Q: How does a small protein grip a surface that is crowded with charged side chains and offers only a modest nonpolar patch? That is the problem at this site on a DUF3310 domain-containing protein.

The target sequence, possibly a single domain, is: MGGEHYRSPVQHWDYVELNGLRYTEGCATKYATRNRKKHEDPRQDLEKAIHYVEKVQDLYRNGVLLPRSAPVAITPDAFAAANGLTEDEAEVVRLLTFWESDPELTAALNLLRKMIEEVGA

The starting minibinder, of 76 residues, is: SQEARDKFQKEYREYRASYRDYQRQDREYRQLVRQDPSAFAEYRKWRREFSGQMGDVYLKYYEARVEYRRAQRAAQ

Backbone model:
């Protein structure tokens, strides 16, 4: 039937490569969404995601990394649906995909911190 | 649900207005720095502070959007 070949039509690697995300954006989105699929303490992955968003922001502030302007091949909503992401996880992916300036990166940090607080509750 | 819809629309408008103000001020600061590079320190300070404020405004808009979407699903 071929169902095995279709189980994961949009893996994180596909999302990164086909949309042209840079290393730091790729890592940030990987760690922000990885905790759904592991038994480990999700706070560690979320802290790693924060670290990488902070790196994106630092690179932008220093003029090293500019926002991406190219249209995406895979939308954040499509990636989220294919991977069963929560609303917060999907929004982090959206922010890291479409950020245009410093405020969107700060918004992603605030959302990730909120997610950590919800785990600790 | 009408309350959730009204709050979402209000927060969206406030976020949009704040973001336009950020973009305008960012353009003005970049022009100032081009004319006088010593202004770069002031630009970085403003950007950091305004970005922090915008992150909070965005989160309010996002949370209102989530609540509106949940209210829509509950009504179906």
């Amino acid at each position: 039937m071929g169902g095995e070949h279709y189980r994961s039509p949009v893996q994180h690697w596909d999302y990164v490569e086909l949309n042209g995300l840079r290393y730091t954006e790729g890592c940030a989105t990987k760690y922000a969404t990885r905790n759904r699929k592991k038994h480990e303490d999700p706070r560690q992955d979320l802290e790693k995601a924060i670290h990488y968003v902070e790196k994106v922001q630092d690179l932008y502030r220093n003029g090293v990394l500019l926002p991406r302007s190219a249209p995406v091949a895979i939308t954040p909503d499509a990636f989220a649906a294919a991977n069963g992401l929560t609303e917060d996880e999907a929004e982090v992916v959206r922010l890291l995909t479409f950020w245009e300036s410093d405020p969107e990166l700060t918004a992603a940090l605030n959302l990730l911190r909120k997610m950590i607080e919800e785990v600790g509750a | 649900s009408q309350e959730a819809r009204d709050k979402f629309q209000k927060e969206y408008r406030e976020y949009r207005a704040s973001y336009r103000d950020y973009q305008r001020q960012d353009r003005e600061y970049r022009q100032l720095v081009r004319q006088d590079p010593s202004a770069f320190a002031e630009y970085r300070k403003w950007r950091r502070e305004f970005s922090g404020q915008m992150g909070d405004v965005y989160l309010k808009y996002y949370e209102a959007r989530v609540e509106y979407r949940r209210a829509q699903r509950a009504a179906q």

A: It has to cover the nonpolar atoms while giving nearby polar groups partners to replace water. Here the target's L95, P103, A107 and L111 lie among acids such as E87, D88, E91, D102 and E104, with the basic R61 and R94 also in the site. Helix 2 of the binder makes most of the contacts, and helix 1 supplies the rest. Every structure and outcome here is a computed prediction, with no measurement behind it.

Q: With the starting design as the current lead, what does the binder swap Y58H do?

A: The modelled interaction gets much weaker. Y58, on helix 2, hydrogen bonds to target E91 and rests against E91, L95 and A107. Histidine is smaller and more polar, so it may cover that patch poorly, but this design cannot be placed reliably on the target.

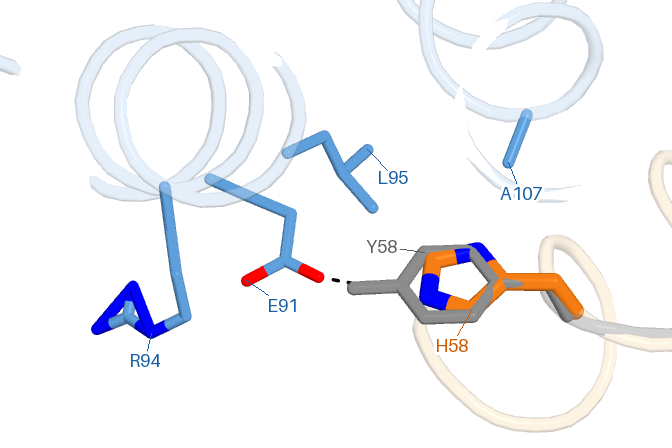
Y58H is shown with the old side chain in gray, the new one in orange, and target E91, R94, L95 and A107 in blue. Here and below, any dashes link polar atoms that lie close in one sampled model; the text counts only contacts that most of the models share.

Q: What if R47W accompanies Y58H?

A: Again the modelled interaction is far weaker. Binder R47, on helix 2, lies against target R61 and D102. Tryptophan would remove a positive charge from beside R61, but no dependable pose emerges, and its effect cannot be separated from that of Y58H.

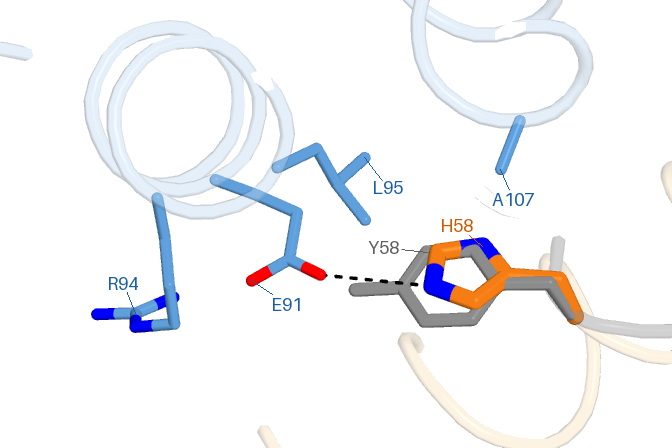
Binder swap Y58H appears beside target E91, R94, L95 and A107.

Q: How about Y22F with S51A?

A: That pair weakens the modelled interaction. Y22 on helix 1 sits against target P103, and S51 on helix 2 hydrogen bonds to target D102. Each swap removes a hydroxyl, and alanine cannot make the serine's bond. The new pose is uncertain, however, and neither swap can be singled out.

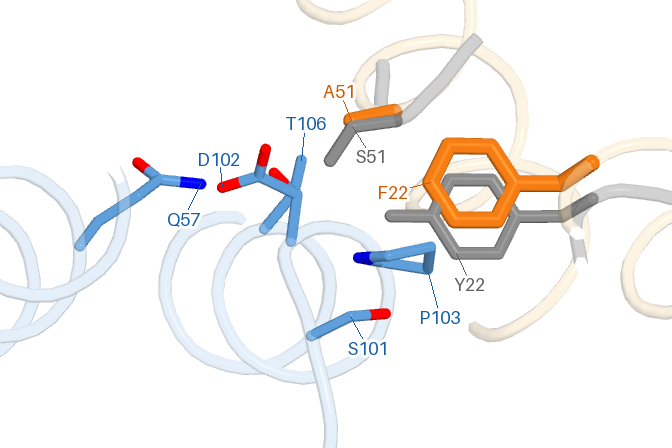
S51A and Y22F are shown with target Q57, S101, D102, P103 and T106.

Q: And Y22H together with R65F?

A: The modelled interaction becomes much weaker, with no trustworthy pose. Histidine would put a more polar ring by target P103. On helix 2, phenylalanine would end the repulsion between binder R65 and target R94, but also the salt bridge to target E91. Either swap could be responsible.

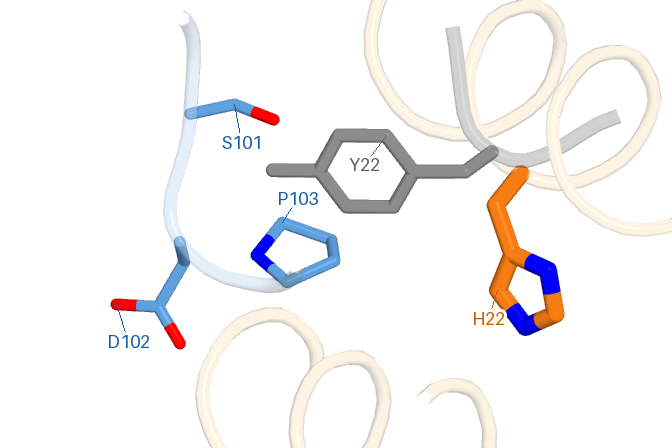
Y22H, laid onto the earlier design's pose, is shown near target S101, D102 and P103.

Q: What happens with L59I?

A: The modelled interaction is essentially unchanged, so the starting design remains the current lead. L59 on helix 2 only grazes target N110 and L111. Isoleucine, which branches nearer the backbone, fits more closely against both, without evident benefit.

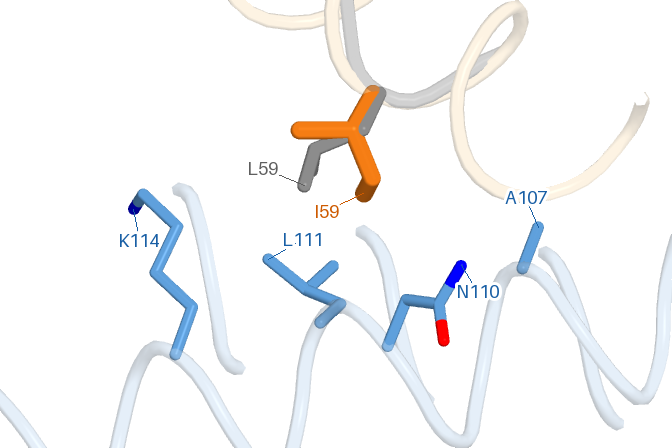
L59I is shown among target A107, N110, L111 and K114.

Q: What does R47Q do?

A: It strengthens the modelled interaction, and this design becomes the current lead. Glutamine keeps the arginine's contact with target D102 without holding a positive charge next to target R61, so relief of repulsion is a likely reason. Elsewhere, the backbone of binder G55 gains a hydrogen bond to target N110, and binder E63 meets target K114.

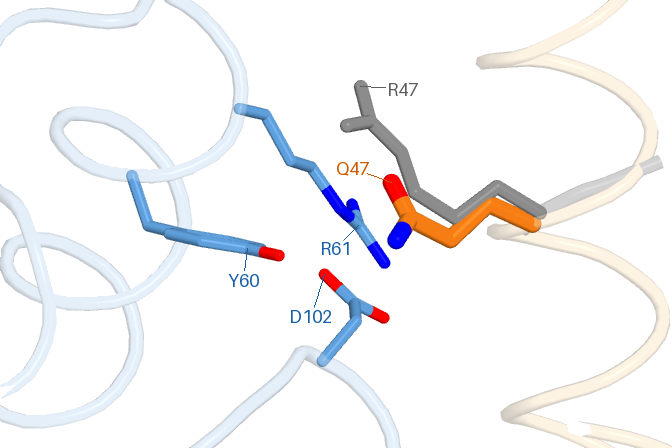
R47Q appears with target Y60, R61 and D102.

Q: On that background, how does Y58F fare?

A: The modelled interaction gets weaker. Phenylalanine still lies against target E91, L95 and A107, but it lacks the hydroxyl that bonds to E91, which suggests that this bond is useful. The contact between binder E63 and target K114 also goes, and binder R69 comes near the like-charged target R94.

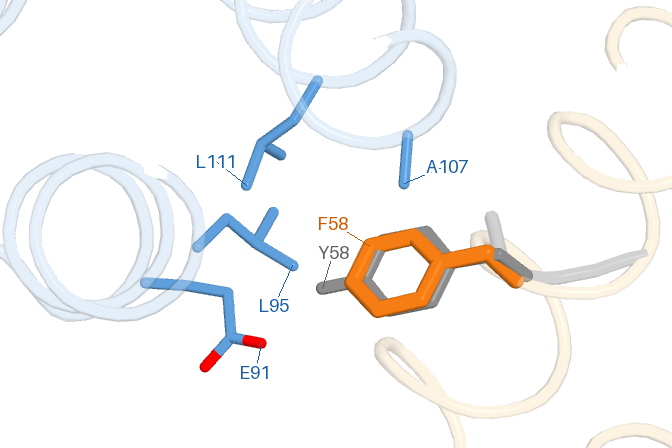
Y58F is shown with target E91, L95, A107 and L111.

Q: What about G55A?

A: The modelled interaction grows stronger, and the swap joins R47Q in the current lead. The glycine's backbone bond to target N110 gives way to a methyl group nestled against target T106 and A107. Alanine probably fills a small gap, and it may also steady helix 2. The gain comes even though binder Y19 loses its hydrogen bond to target E104.

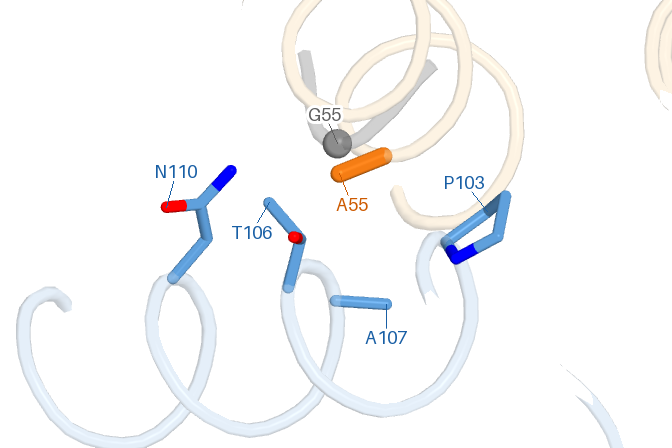
G55A is drawn beside target P103, T106, A107 and N110.

Q: What does Y58H do in this current lead?

A: It makes the modelled interaction far weaker. This time there is a pose, in which histidine keeps the hydrogen bond to target E91 and still touches E91, L95 and A107. The contacts do not explain so large a loss, though they suggest that a bond to E91 is not sufficient.

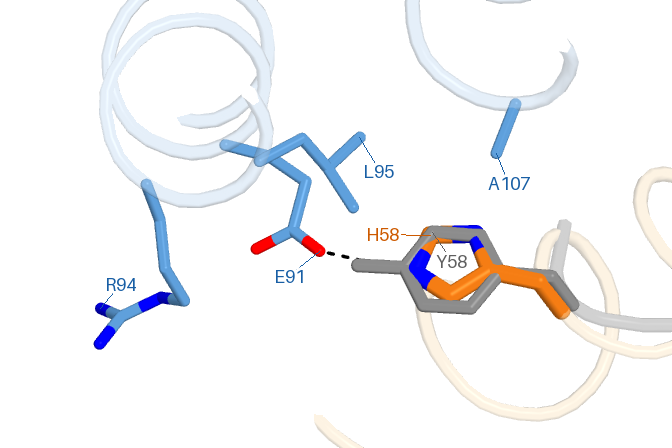
Y58H is drawn with target E91, R94, L95 and A107.

Q: How does Y22F combine with G52E?

A: Together they give a stronger modelled interaction, and both are carried forward. F22 stays against target P103, a contact that needs no hydroxyl. On helix 2, G52 scarcely reaches target T106 and N110, whereas glutamate has a side chain to lay against T106. That added contact may help, but neither swap is tested alone.

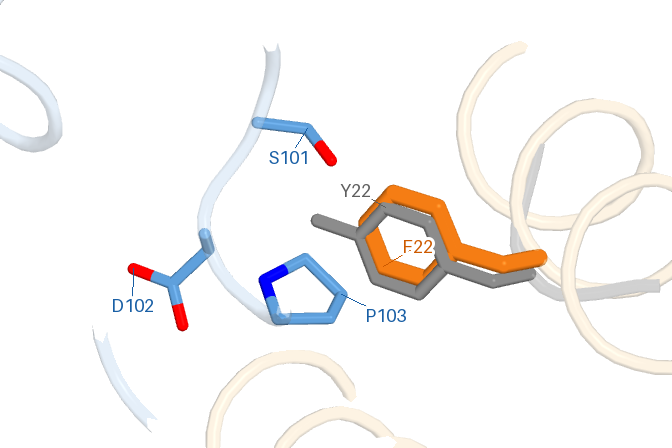
Y22F appears next to target S101, D102 and P103.

Q: And Y19K?

A: The modelled interaction gets stronger, so K19 enters the current lead. At this helix 1 position, tyrosine hydrogen bonds to target S101. Lysine instead forms salt bridges with target E100 and E104. A flexible, positively charged side chain seems better matched to this pair of acids.

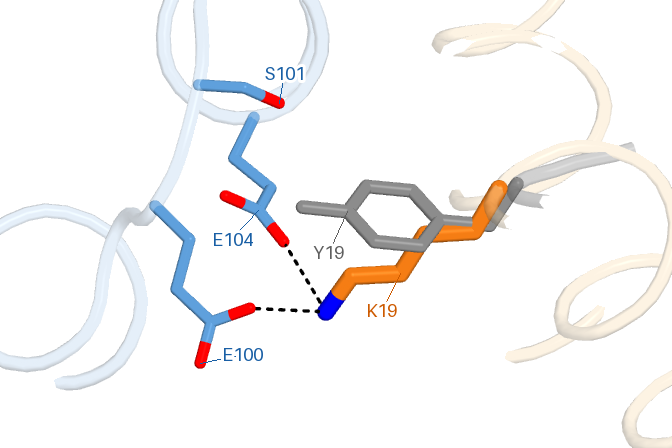
Y19K is shown with target E100, S101 and E104.

Q: What comes of R44L plus Y62H?

A: A weaker modelled interaction, so neither helix 2 swap is kept. R44 lies along target R61 and hydrogen bonds to its backbone, while leucine finds no lasting contact. Y62 bonds to the backbone of target E87 and D88 and to the D88 side chain, and touches E91 and L111. Histidine keeps the side-chain bond and meets target E87 and E91, but loses the backbone bonds and L111. Losses at either position could matter.

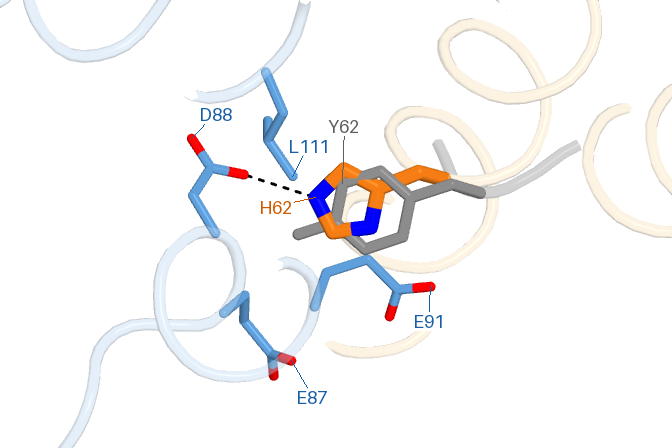
Y62H is drawn among target E87, D88, E91 and L111.

Q: What is the result of D26N?

A: The modelled interaction weakens. On helix 1, aspartate and asparagine alike only brush target Y60. The swap removes a negative charge with little change of shape, but the contacts offer no explanation for the result.

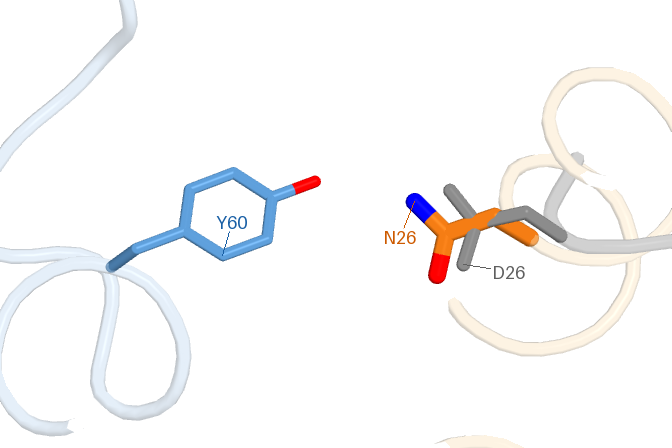
D26N is shown near target Y60.

Q: How does A55W turn out?

A: It leaves the modelled interaction weaker, and A55 stays. Alanine sits against target T106 and A107, while tryptophan leaves T106 and spreads across A107, N110 and L111. Farther along the helix, binder R70 loses its salt bridge to target E87. The bulky ring may shift the helix, which would fit a space that suits a methyl group better than either glycine or tryptophan.

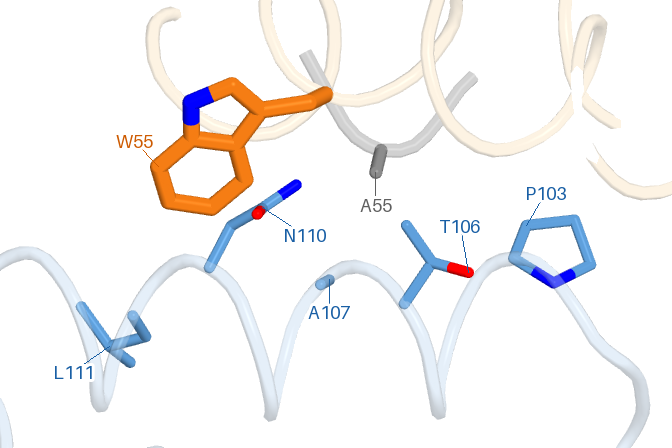
A55W appears with target P103, T106, A107, N110 and L111.

Q: What about R44E with M54W?

A: The modelled interaction gets much weaker. Glutamate gives up the arginine's hold on target R61 and makes no stable contact of its own. On helix 2, M54 touches target P103, and tryptophan extends this to E104. The lost hydrogen bond, or a large ring beside an acid, could each contribute.

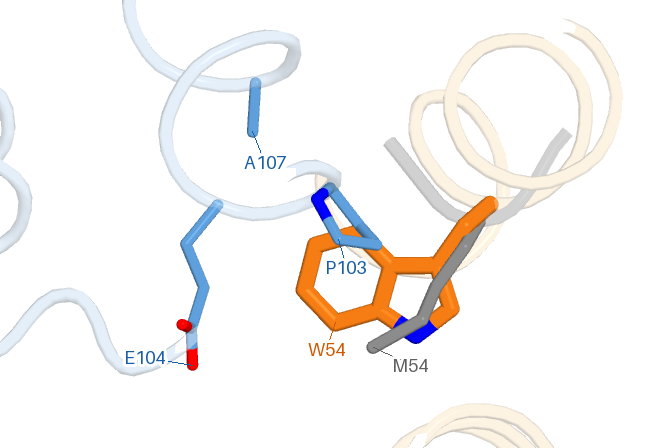
M54W is shown beside target P103, E104 and A107.

Q: And F22Y with Y58W?

A: This design has a weaker modelled interaction than the current lead. Either ring at binder position 22 rests on target S101 and P103. W58 still covers target E91, L95 and A107 but makes no hydrogen bond to E91, and binder Y62 loses touch with target L111. The contacts point toward Y58W, although the pairing leaves that unproven.

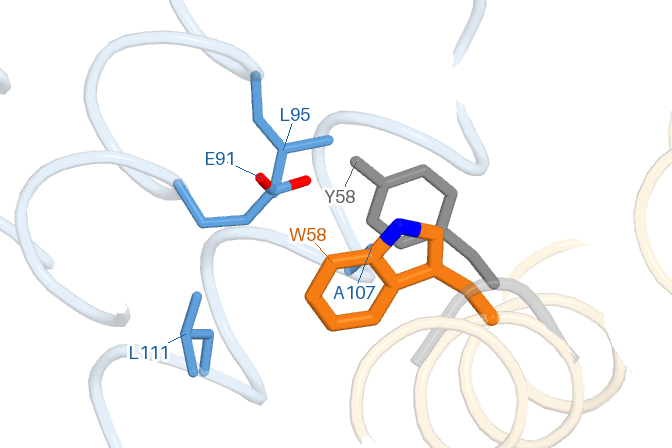
Y58W is drawn with target E91, L95, A107 and L111.

Q: What do R48S and M54V do together?

A: They make the modelled interaction stronger, and both are kept. Position 48 on helix 2 only skims target R61 with either residue, though serine removes a positive charge from its vicinity. Valine keeps the methionine's contact with target P103 using a shorter, less flexible side chain. Nearby, binder F22 now meets target D102, binder Q47 meets target R61, and binder S51 hydrogen bonds to target T106. The surfaces may settle together better, but the credit cannot be divided.

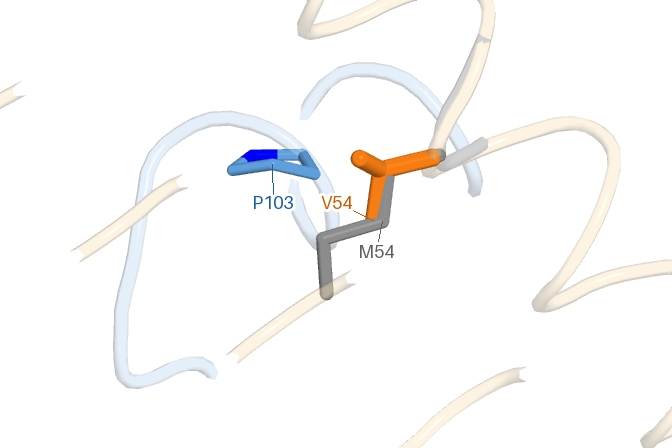
M54V is shown against target P103.

Q: Which design is best overall?

A: That one, which carries Y19K, Y22F, R47Q, R48S, G52E, M54V and G55A. Its modelled interaction is far stronger than that of the starting design, and its interface is predicted with confidence.

Its sequence is: SQEARDKFQKEYREYRASKRDFQRQDREYRQLVRQDPSAFAEYRKWQSEFSEQVADVYLKYYEARVEYRRAQRAAQ

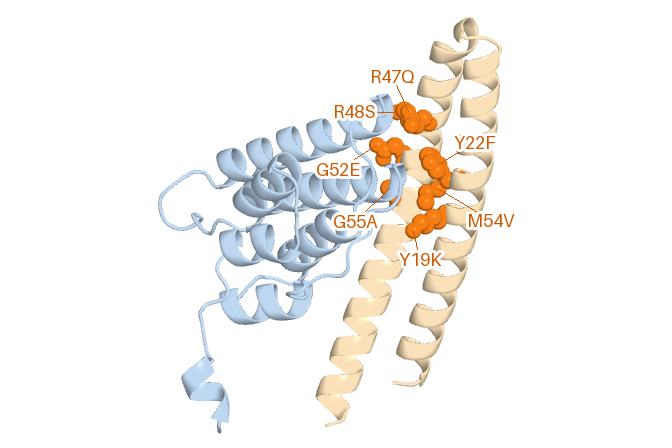
The whole final complex is shown with the target in pale blue, the binder in pale orange, and side chains that differ from the start as orange spheres.

Q: So what does this target want from a binder?

A: The predictions favor tyrosines on helix 2 that cover nonpolar surface while bonding to acids. Binder Y58 does this at target L95, A107 and E91, and binder Y62 at target L111 and D88, though the evidence for Y62 comes from a paired swap. Around target P103, T106 and A107, they favor a close fit, with alanine at binder position 55. The best design adds an aromatic F22, a compact V54, and S51 and E52, which hydrogen bond to target D102, T106 and N110 between them. None of those four is tested alone.

Around that patch, the predictions favor lysine at binder position 19 for target E100 and E104, and neutral, polar glutamine at 47 beside target R61. The best design also keeps binder R44 bonded to the backbone of target R61, and binder R65 and R70 paired with target E91 and E87, respectively.

They disfavor replacing binder Y58, especially with histidine, as well as glycine or tryptophan at 55, arginine at 47, and asparagine in place of D26. Less certainly, they argue against giving up binder R44 or putting a large ring at 54.